Engineer: A loop glutamate stands out at this site, with both antibody chains reaching for it. The target is an ArsR family transcriptional regulator from Bacillales: METSNTAQLELIVREQLRGCSPIFLALADPIRQDIIMMLTKHETLNVAQITERSPMSRSAISHHLKILRQAGLITSNKIGTEIYYELDIEDSVAQLQAFLATTEQILTLKTP

The starting antibody Fv is: VH: EVQLVESGGGLVQPGGSLRLSCAASGFSITLRSIHWVRQAPGKGLEWVASIRPLGGSTYYADSVKGRFTISADTSKNTAYLQMNSLRAEDTAVYYCARRELPNVLAYWGQGTLVTVSS VL: DIQMTQSPSSLSASVGDRVTITCRASQSISYFLAWYQQKPGKAPKLLIYSANKLQSGVPSRFSGSRSGTDFTLTISSLQPEDFATYYCQQNYDYPLTFGQGTKVEIK

Predicted structure:
Amino acid sequence: METSNTAQLELIVREQLRGCSPIFLALADPIRQDIIMMLTKHETLNVAQITERSPMSRSAISHHLKILRQAGLITSNKIGTEIYYELDIEDSVAQLQAFLATTEQILTLKTP
Amino acid sequence: EVQLVESGGGLVQPGGSLRLSCAASGFSITLRSIHWVRQAPGKGLEWVASIRPLGGSTYYADSVKGRFTISADTSKNTAYLQMNSLRAEDTAVYYCARRELPNVLAYWGQGTLVTVSS
Amino acid sequence: DIQMTQSPSSLSASVGDRVTITCRASQSISYFLAWYQQKPGKAPKLLIYSANKLQSGVPSRFSGSRSGTDFTLTISSLQPEDFATYYCQQNYDYPLTFGQGTKVEIK
């Protein structure tokens, strides 16, 4: 049984927001935003293919891919001798949705 | 459990239209590519179309471009194949399938038969 | 478009035989190749992905290999349940394309 107490919801939303922090930090960078959009369009790409579509060096792209993967926004799979990347955002979307849902509950309780 | 259920097949005259549905359960189609693959009686498999609802990307085989439209209604967790200007050669069992990493069709529905005949 | 040329179109074999089916891609597709098994009246079943990786739940007598643009499905010791039609499919680029199929029949 969950309490309807606004203070309880505010504690929950604080923890939810902190859980979303890696997602926000990973998506704040324009280069990483561009990588996400590439993977939305092309479904799967390796480092060379992403680098080819970017003004950044291969090593810079690899660094950005690591940040995105550690944030849970992309996954990698070895195919033959190369590593390919794809969007893997279901858990991240669920975390963001839960945070927004709790925020909306708090707003509903605070408005007439 | 992942399930895909096709519906909407039937008999239609040449030049007619039909809309197939692919109802998904056990996952959200928003984040997955859904594909249509068809098989004419006694023939092999032919990829027809795909959609990735996130980003809105759609792809079509040359044999159906301009006549077929793939779409998705994420609120109903259902993909659709609108088939217009149907021809006898479109007669087939139509399967929907879900893409898995790395871009393979691992989950398939049971298929729905479309017959285009006078 | 990438054409997949599958051979043979059919073969007859006995239980216990080693069976080899080949697919040739019209251009490089790296390891983006899958093998499917289909029995009459049923949807295709994924056997091999990424050219040589066995799908979960598929018996180890099935294997896949690649040499350049030539891909091979091998069944090391044919079983009664393996009589079916087999398809290769490239998943490298759109349009996705299948081989024409290989029907494996009991001798």
């Amino acid at each position: 049984m969950e309490t309807s107490n606004t203070a309880q919801l505010e504690l929950i939303v604080r923890e939810q927001l902190r859980g979303c922090s890696p997602i926000f930090l990973a998506l704040a960078d324009p280069i990483r935003q561009d990588i996400i959009m590439m993977l939305t369009k092309h479904e799967t790409l390796n480092v060379a293919q992403i680098t080819e579509r970017s003004p950044m060096s291969r090593s810079a792209i690899s660094h950005h891919l690591k940040i995105l993967r550690q944030a849970g926004l992309i996954t990698s799979n070895k195919i033959g001798t190369e590593i390919y990347y794809e969007l893997d955002i279901e858990d991240s979307v669920a975390q963001l949705q839960a945070f927004l849902a709790t925020t909306e509950q708090i707003l509903t309780l605070k408005t007439p | 459990e992942v399930q895909l259920v096709e519906s909407g097949g039937g008999l239609v005259q040449p030049g007619g239209s039909l809309r197939l549905s692919c109802a998904a359960s056990g996952f959200s189609i928003t984040l997955r590519s859904i594909h249509w693959v068809r098989q004419a009686p006694g023939k092999g498999l032919e990829w027809v179309a795909s959609i990735r609802p996130l980003g809105g990307s759609t792809y079509y085989a040359d044999s159906v471009k301009g006549r077929f439209t793939i779409s998705a209604d994420t609120s109903k967790n259902t993909a659709y194949l609108q088939m217009n200007s149907l021809r006898a050669e479109d007669t087939a069992v139509y399967y929907c399938a879900r893409r898995e990493l790395p871009n393979v069709l691992a989950y398939w529905g049971q298929g729905t038969l479309v017959t285009v005949s006078s | 478009d990438i054409q997949m040329t599958q051979s043979p179109s059919s073969l007859s074999a006995s239980v216990g035989d080693r069976v080899t089916i080949t697919c040739r891609a019209s251009q490089s597709i790296s390891y983006f190749l899958a093998w499917y098994q289909q029995k009459p009246g049923k949807a295709p079943k994924l056997l091999i992905y990424s050219a040589n990786k066995l799908q979960s739940g598929v018996p180890s007598r099935f294997s896949g290999s690649r040499s350049g643009t030539d891909f091979t499905l091998t069944i090391s010791s044919l079983q009664p349940e393996d009589f079916a039609t087999y398809y290769c499919q490239q998943n490298y680029d759109y349009p996705l394309t299948f081989g024409q199929g290989t029907k494996v029949e009991i001798k």

Analyst: Every structure and binding effect here is a model prediction, not an experimental finding. Numbering is sequential along each chain, and residues without a VH or VL label belong to the target. That glutamate is Glu43, hydrogen bonded to VH Ser33 and VL Tyr94. Each variant is compared with the template, the best design so far.

Engineer: Briefly: VH glycine 55 to lysine with VH tyrosine 59 to phenylalanine, and binding?

Analyst: Predicted to impair it, so the template stays. In CDR-H2, VH Gly55 grazes Thr40 and VH Tyr59 hydrogen bonds to the Lys41 backbone. The variant cannot be placed reliably, so the cause is uncertain, though phenylalanine lacks tyrosine's hydroxyl.

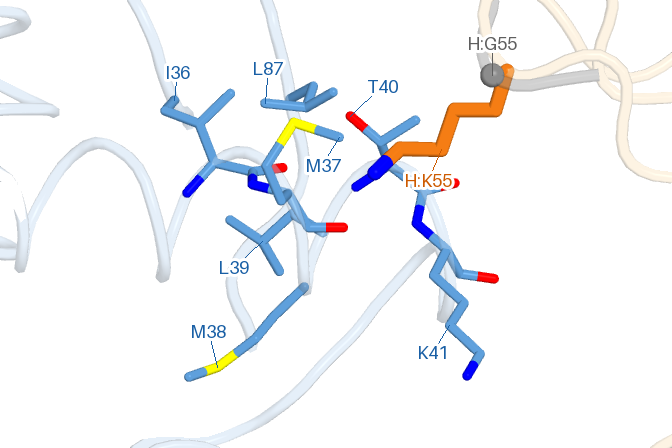
VH glycine 55 to lysine, overlaid on the earlier pose near Thr40 and Lys41, with old side chain gray, new orange and target blue. In every panel, a dashed line is a polar contact in that particular model; the description keeps to bonds found in a majority of the models.

Engineer: Do VH serine 57 to tyrosine and VH proline 102 to leucine make this a weaker binder?

Analyst: No, a stronger one by prediction, and it becomes the template. VH Tyr57 rests against Thr40 and Lys41, which serine only brushed. In CDR-H3, VH Leu102 keeps proline's Ile79 contact, adds Thr44 and makes a backbone hydrogen bond to Glu86. Leucine has the amide hydrogen that proline lacks, but either mutation could be responsible.

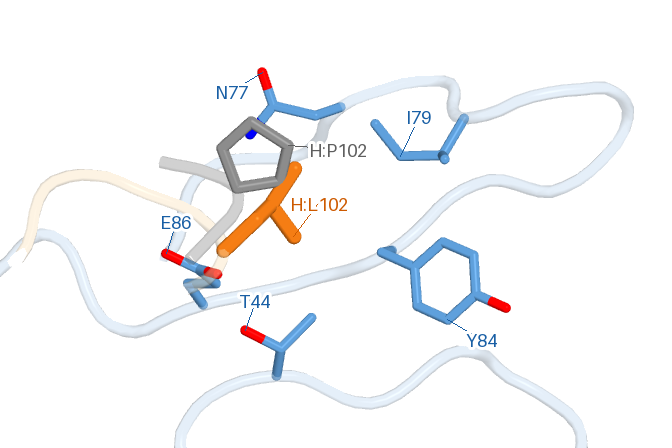
VH proline 102 to leucine, with Thr44, Ile79 and Glu86.

Engineer: Would VH arginine 52 to tyrosine and VH leucine 101 to glycine compromise the hold on the target?

Analyst: Yes, the predicted hold is far weaker, and neither is kept. VH Arg52 in CDR-H2 forms a salt bridge with Glu43 and hydrogen bonds to the Thr40 and Lys41 backbone. VH Leu101 lies against Thr75 and Glu86. No dependable pose emerges, perhaps because a charge and a contacting side chain vanish together.

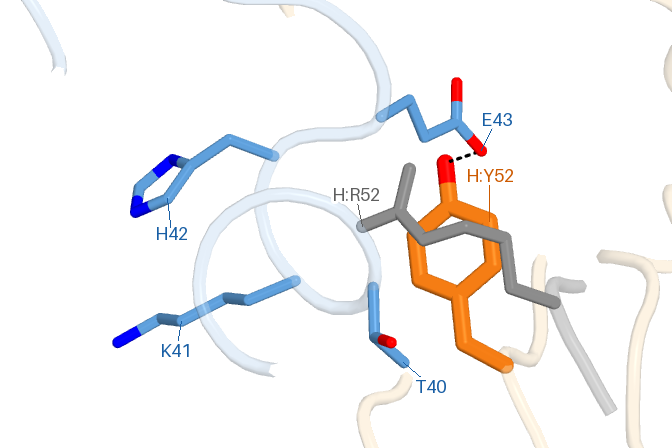
VH arginine 52 to tyrosine, with Thr40, Lys41 and Glu43.

Engineer: What about VH leucine 31 to tryptophan with VL serine 30 to tyrosine?

Analyst: Predicted binding improves, making this the template. In CDR-H1, VH Trp31 covers the same helical patch as leucine: Ile89, Glu90 and Val93. In CDR-L1, serine had no lasting contact, whereas VL Tyr30 lies along Ile79, Gly80 and Glu82 and hydrogen bonds to Thr81 and the Ile79 backbone. The added surface plausibly outweighs a lost salt bridge between VH Arg32 and Glu90.

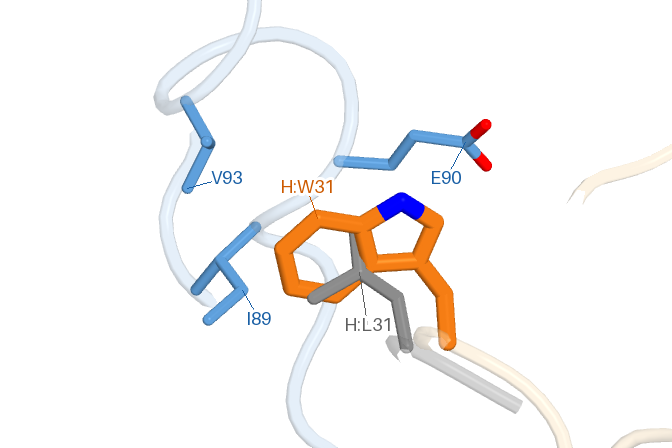
VH leucine 31 to tryptophan, with Ile89, Glu90 and Val93.

Engineer: Is the binder weaker with VH tyrosine 57 to serine and VL tyrosine 30 to isoleucine?

Analyst: Yes, it is predicted to be weaker, so both tyrosines stay. VH Ser57 loses Thr40 and Lys41. VL Ile30, with no hydroxyl, gives up the hydrogen bonds around Ile79 and Thr81 and only skims Tyr84. VH Arg52 also loses its Glu43 salt bridge.

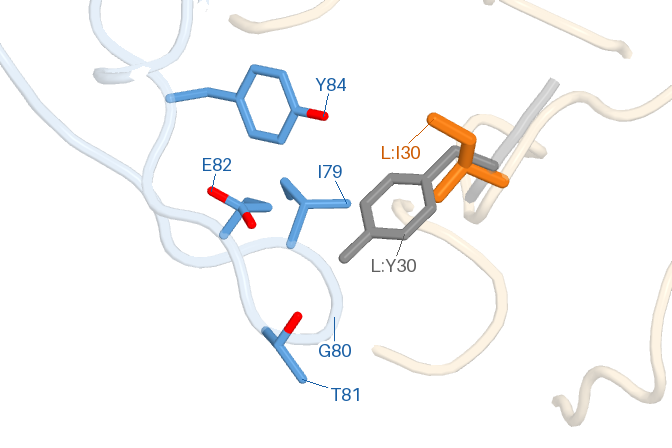
VL tyrosine 30 to isoleucine, with Ile79, Thr81 and Tyr84.

Engineer: Would VH arginine 52 to proline and VH leucine 102 to phenylalanine loosen the hold?

Analyst: Likely yes, by prediction, and the template stands. VH Pro52 still touches Glu43 but cannot supply arginine's salt bridge or hydrogen bonds. VH Phe102 keeps Ile79 and the Glu86 bond while trading Thr44 for Tyr84. VH Leu54 and VH Tyr57 both slip off Thr40.

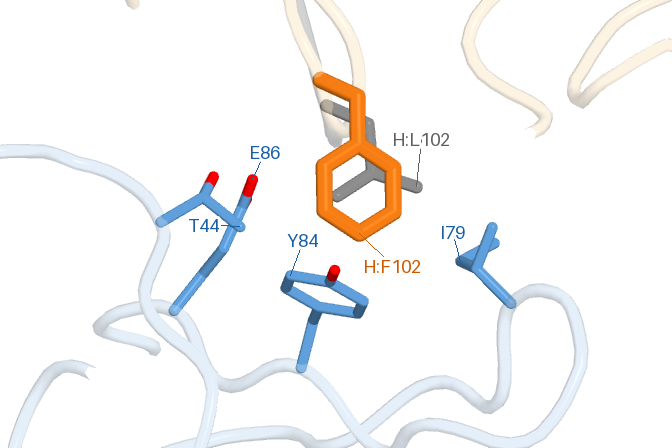
VH leucine 102 to phenylalanine, with Thr44, Ile79, Tyr84 and Glu86.

Engineer: Briefly: VH leucine 101 to asparagine with VH asparagine 103 to glycine?

Analyst: Predicted to improve binding, and both enter the template. VH Asn101 sits against Glu86 as leucine did, and VH Gly103 gives up a faint Glu43 contact. The contacts don't explain the gain. A polar amide may suit the acidic neighbor, or glycine may relax CDR-H3.

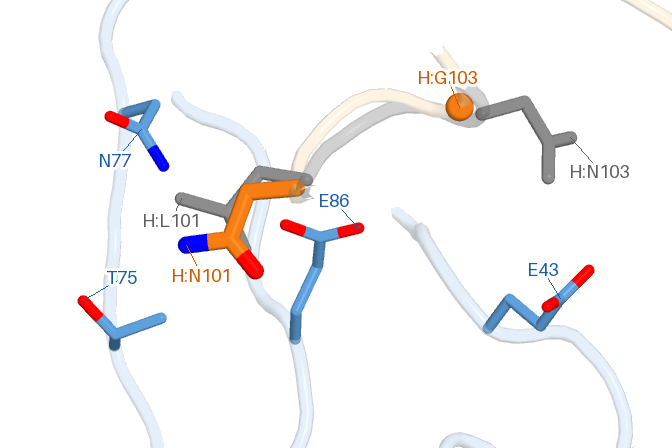
VH leucine 101 to asparagine and VH asparagine 103 to glycine, with Glu43 and Glu86.

Engineer: Do VH tryptophan 31 to leucine and VH arginine 52 to proline weaken it?

Analyst: No, predicted binding is about the same, and the template is retained. VH Leu31 covers the same patch without the Glu90 hydrogen bond that tryptophan makes in this template. VH Pro52 keeps only a contact with Glu43, and VH Asn101 leaves Glu86. VH Arg32 regains its Glu90 salt bridge, which may compensate. Neither replaced residue appears indispensable.

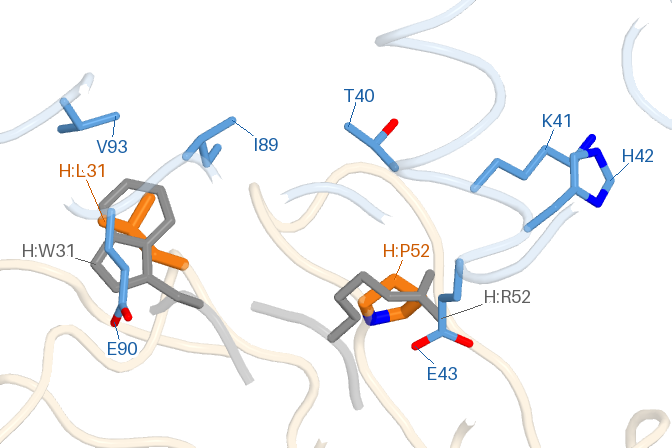
VH tryptophan 31 to leucine and VH arginine 52 to proline, with Glu43, Ile89, Glu90 and Val93.

Engineer: Would pairing VH arginine 52 to proline with VH tyrosine 57 to serine compromise the hold?

Analyst: Yes, the modelled hold loosens, and the pair is dropped. VH Pro52 scarcely reaches Glu43, and VH Ser57 has no stable contact. Both positions let go of Thr40 and Lys41. Since the previous variant tolerates this proline, suspicion falls on losing the tyrosine.

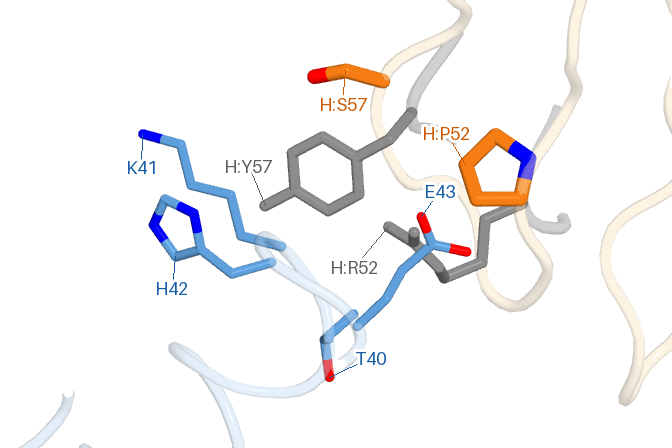
VH arginine 52 to proline and VH tyrosine 57 to serine, with Thr40, Lys41 and Glu43.

Engineer: How do VH serine 28 to threonine and VH leucine 54 to valine affect binding?

Analyst: They are predicted to impair it and are not kept. VH position 28, in CDR-H1, grazes Glu90 either way, and VH Val54, in CDR-H2, still meets Thr40. VH Trp31 loses its Glu90 hydrogen bond while VH Arg32 gains the salt bridge. That exchange offers no clear explanation.

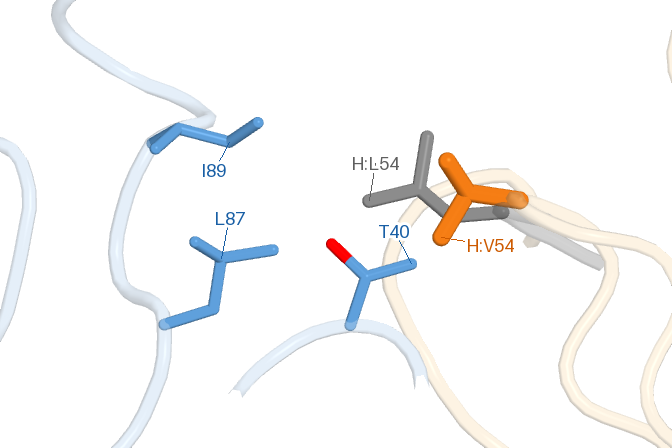
VH leucine 54 to valine, with Thr40, Leu87 and Ile89.

Engineer: Does VH tryptophan 31 to leucine with VH tyrosine 57 to serine give a weaker binder?

Analyst: Yes, far weaker by prediction, so the template stays. VH Leu31 keeps the helical patch but loses the Glu90 hydrogen bond, and VH Ser57 merely brushes Lys41. The VH Arg32 salt bridge returns, evidently without a rescue. This leucine is tolerated in a variant that keeps VH Tyr57, which again suggests that the ring matters.

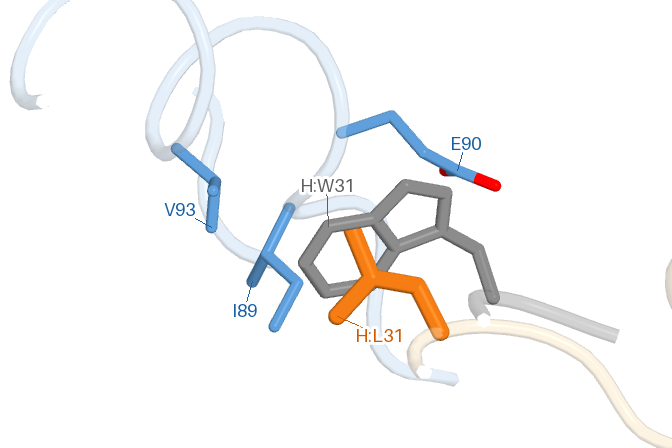
VH tryptophan 31 to leucine, with Ile89, Glu90 and Val93.

Engineer: Would VH tyrosine 57 to aspartate and VL tyrosine 31 to histidine compromise the hold?

Analyst: Yes, severely in the prediction, and both are discarded. In the template, VH Tyr57 covers Thr40 and Lys41, and VL Tyr31 in CDR-L1 covers Ile79 and Gly80. The variant has no trustworthy pose. Smaller, more polar side chains may cover these surfaces poorly, even though aspartate's charge complements lysine's.

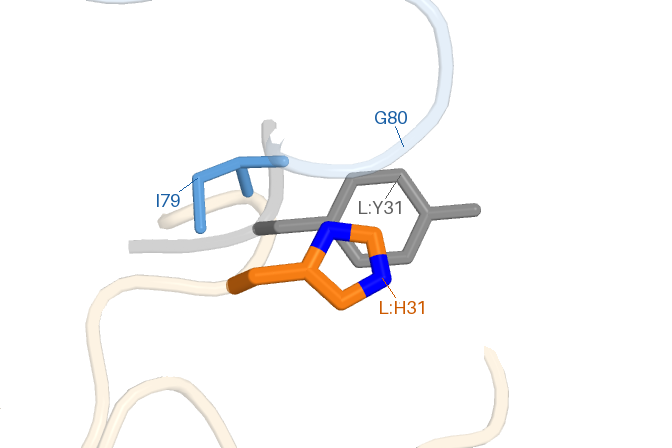
VL tyrosine 31 to histidine, with Ile79 and Gly80.

Engineer: Briefly: VH leucine 54 to arginine with VH tyrosine 59 to leucine, and binding?

Analyst: Expected to impair it, leaving the template unchanged. VH Arg54 loses leucine's contact with Thr40, and VH Leu59 loses tyrosine's now marginal touch on Lys41. VH Arg52 also drops its bond to the Thr40 backbone. A long, charged side chain may be a poor substitute for leucine here.

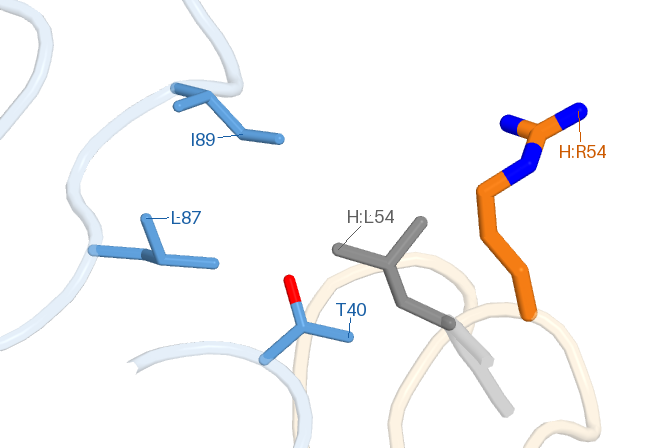
VH leucine 54 to arginine, with Thr40, Leu87 and Ile89.

Engineer: Do VL phenylalanine 32 to tyrosine and VL tyrosine 94 to asparagine make it weaker?

Analyst: Yes, computed binding is weaker, and neither carries forward. In CDR-L1, VL Tyr32 keeps phenylalanine's Tyr84 contact and adds hydrogen bonds to Gln49 and the Thr44 backbone. But the shorter VL Asn94 in CDR-L3 loses Glu43, and VL Tyr30 loses its bonds to the Ile79 and Thr81 backbone. Those losses seem to outweigh the gains.

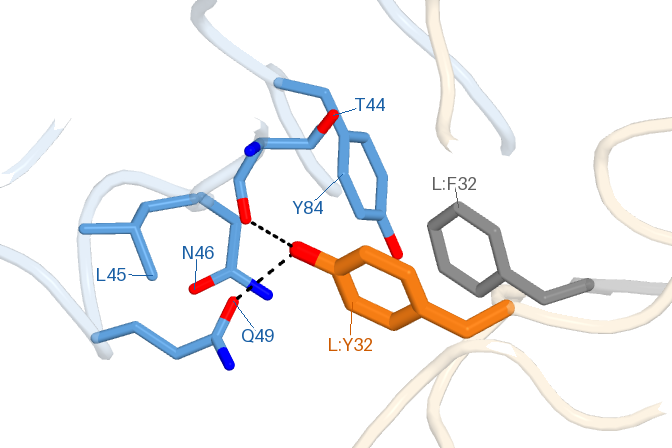
VL phenylalanine 32 to tyrosine, with Thr44, Gln49 and Tyr84.

Engineer: Would the hold suffer from VL tyrosine 31 to glutamate and VL tyrosine 94 to serine?

Analyst: It probably would, according to the prediction, so the template stands. VL Glu31 keeps Ile79 but loses Gly80, and VL Ser94 no longer reaches Glu43. VL Tyr30 again loses its bonds to the target backbone. Both variants that shorten VL Tyr94 fare worse, suggesting that its reach matters, though neither isolates it.

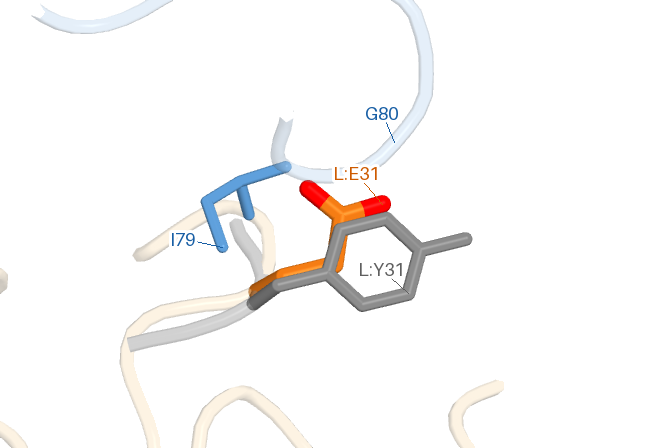
VL tyrosine 31 to glutamate, with Ile79 and Gly80.

Engineer: And VH tyrosine 57 to lysine with VL phenylalanine 32 to isoleucine?

Analyst: Predicted binding is greatly impaired, and neither is kept. The mutations remove the rings that meet Thr40, Lys41 and Tyr84, and no credible pose remains. A lysine facing Lys41 might add repulsion, but serine and aspartate at VH position 57 also accompany losses, so the missing ring is the simpler inference.

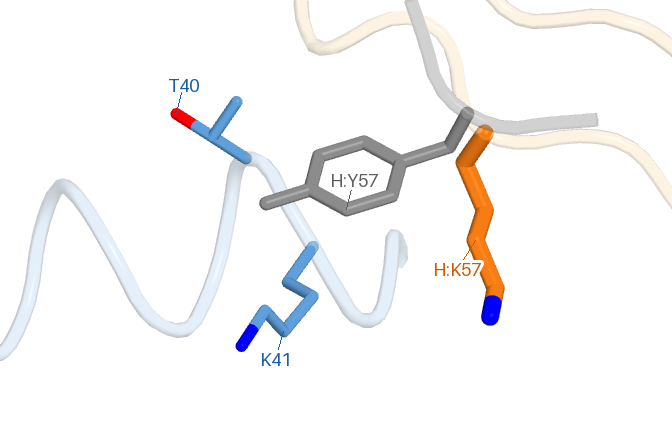
VH tyrosine 57 to lysine, with Thr40 and Lys41.

Engineer: Which design is best overall?

Analyst: The template carrying VH Trp31, Tyr57, Asn101, Leu102 and Gly103, plus VL Tyr30. It is predicted to bind far better than the start, with a confidently modelled interface. Its sequence is: VH: EVQLVESGGGLVQPGGSLRLSCAASGFSITWRSIHWVRQAPGKGLEWVASIRPLGGYTYYADSVKGRFTISADTSKNTAYLQMNSLRAEDTAVYYCARRENLGVLAYWGQGTLVTVSS VL: DIQMTQSPSSLSASVGDRVTITCRASQSIYYFLAWYQQKPGKAPKLLIYSANKLQSGVPSRFSGSRSGTDFTLTISSLQPEDFATYYCQQNYDYPLTFGQGTKVEIK

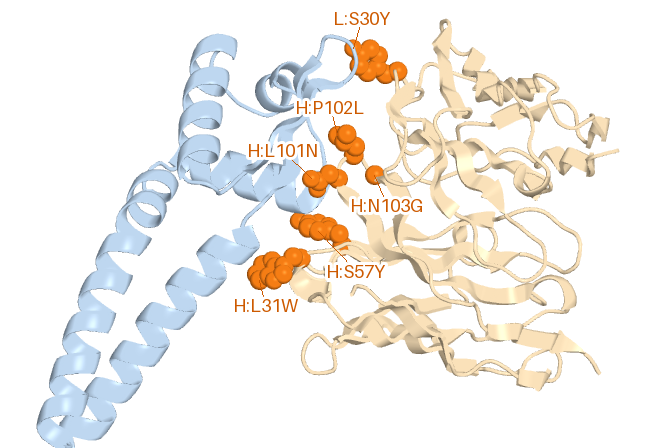
The whole final complex, with target pale blue, binder pale orange and side chains that differ from the start as orange spheres.

Engineer: So what does this target want from a binder?

Analyst: The predictions favor aromatic cover around an acidic center. They favor tyrosine at VH 57 against Thr40 and Lys41, with VH Leu54 alongside, and tyrosines at VL 30 and 31 along the turn around Gly80. VL Phe32 meets Tyr84, and a large hydrophobic residue at VH 31 covers Ile89 and Val93.

Glu43 takes hydrogen bonds from VH Ser33 and VL Tyr94 and salt bridges from VH Arg99 and VH Arg52, although the latter can be replaced in at least one context. In CDR-H3, VH Arg99 also pairs with Glu86, and the favored sequence continues with asparagine, leucine and glycine, the leucine touching Ile79 and bonding to Glu86 through its backbone.

The predictions argue against small or charged residues at VH 57, shortening VL Tyr94, and gaining hydrogen bonds at the expense of those VL Tyr30 makes. Because every mutation comes paired with another, each single-position preference remains an inference.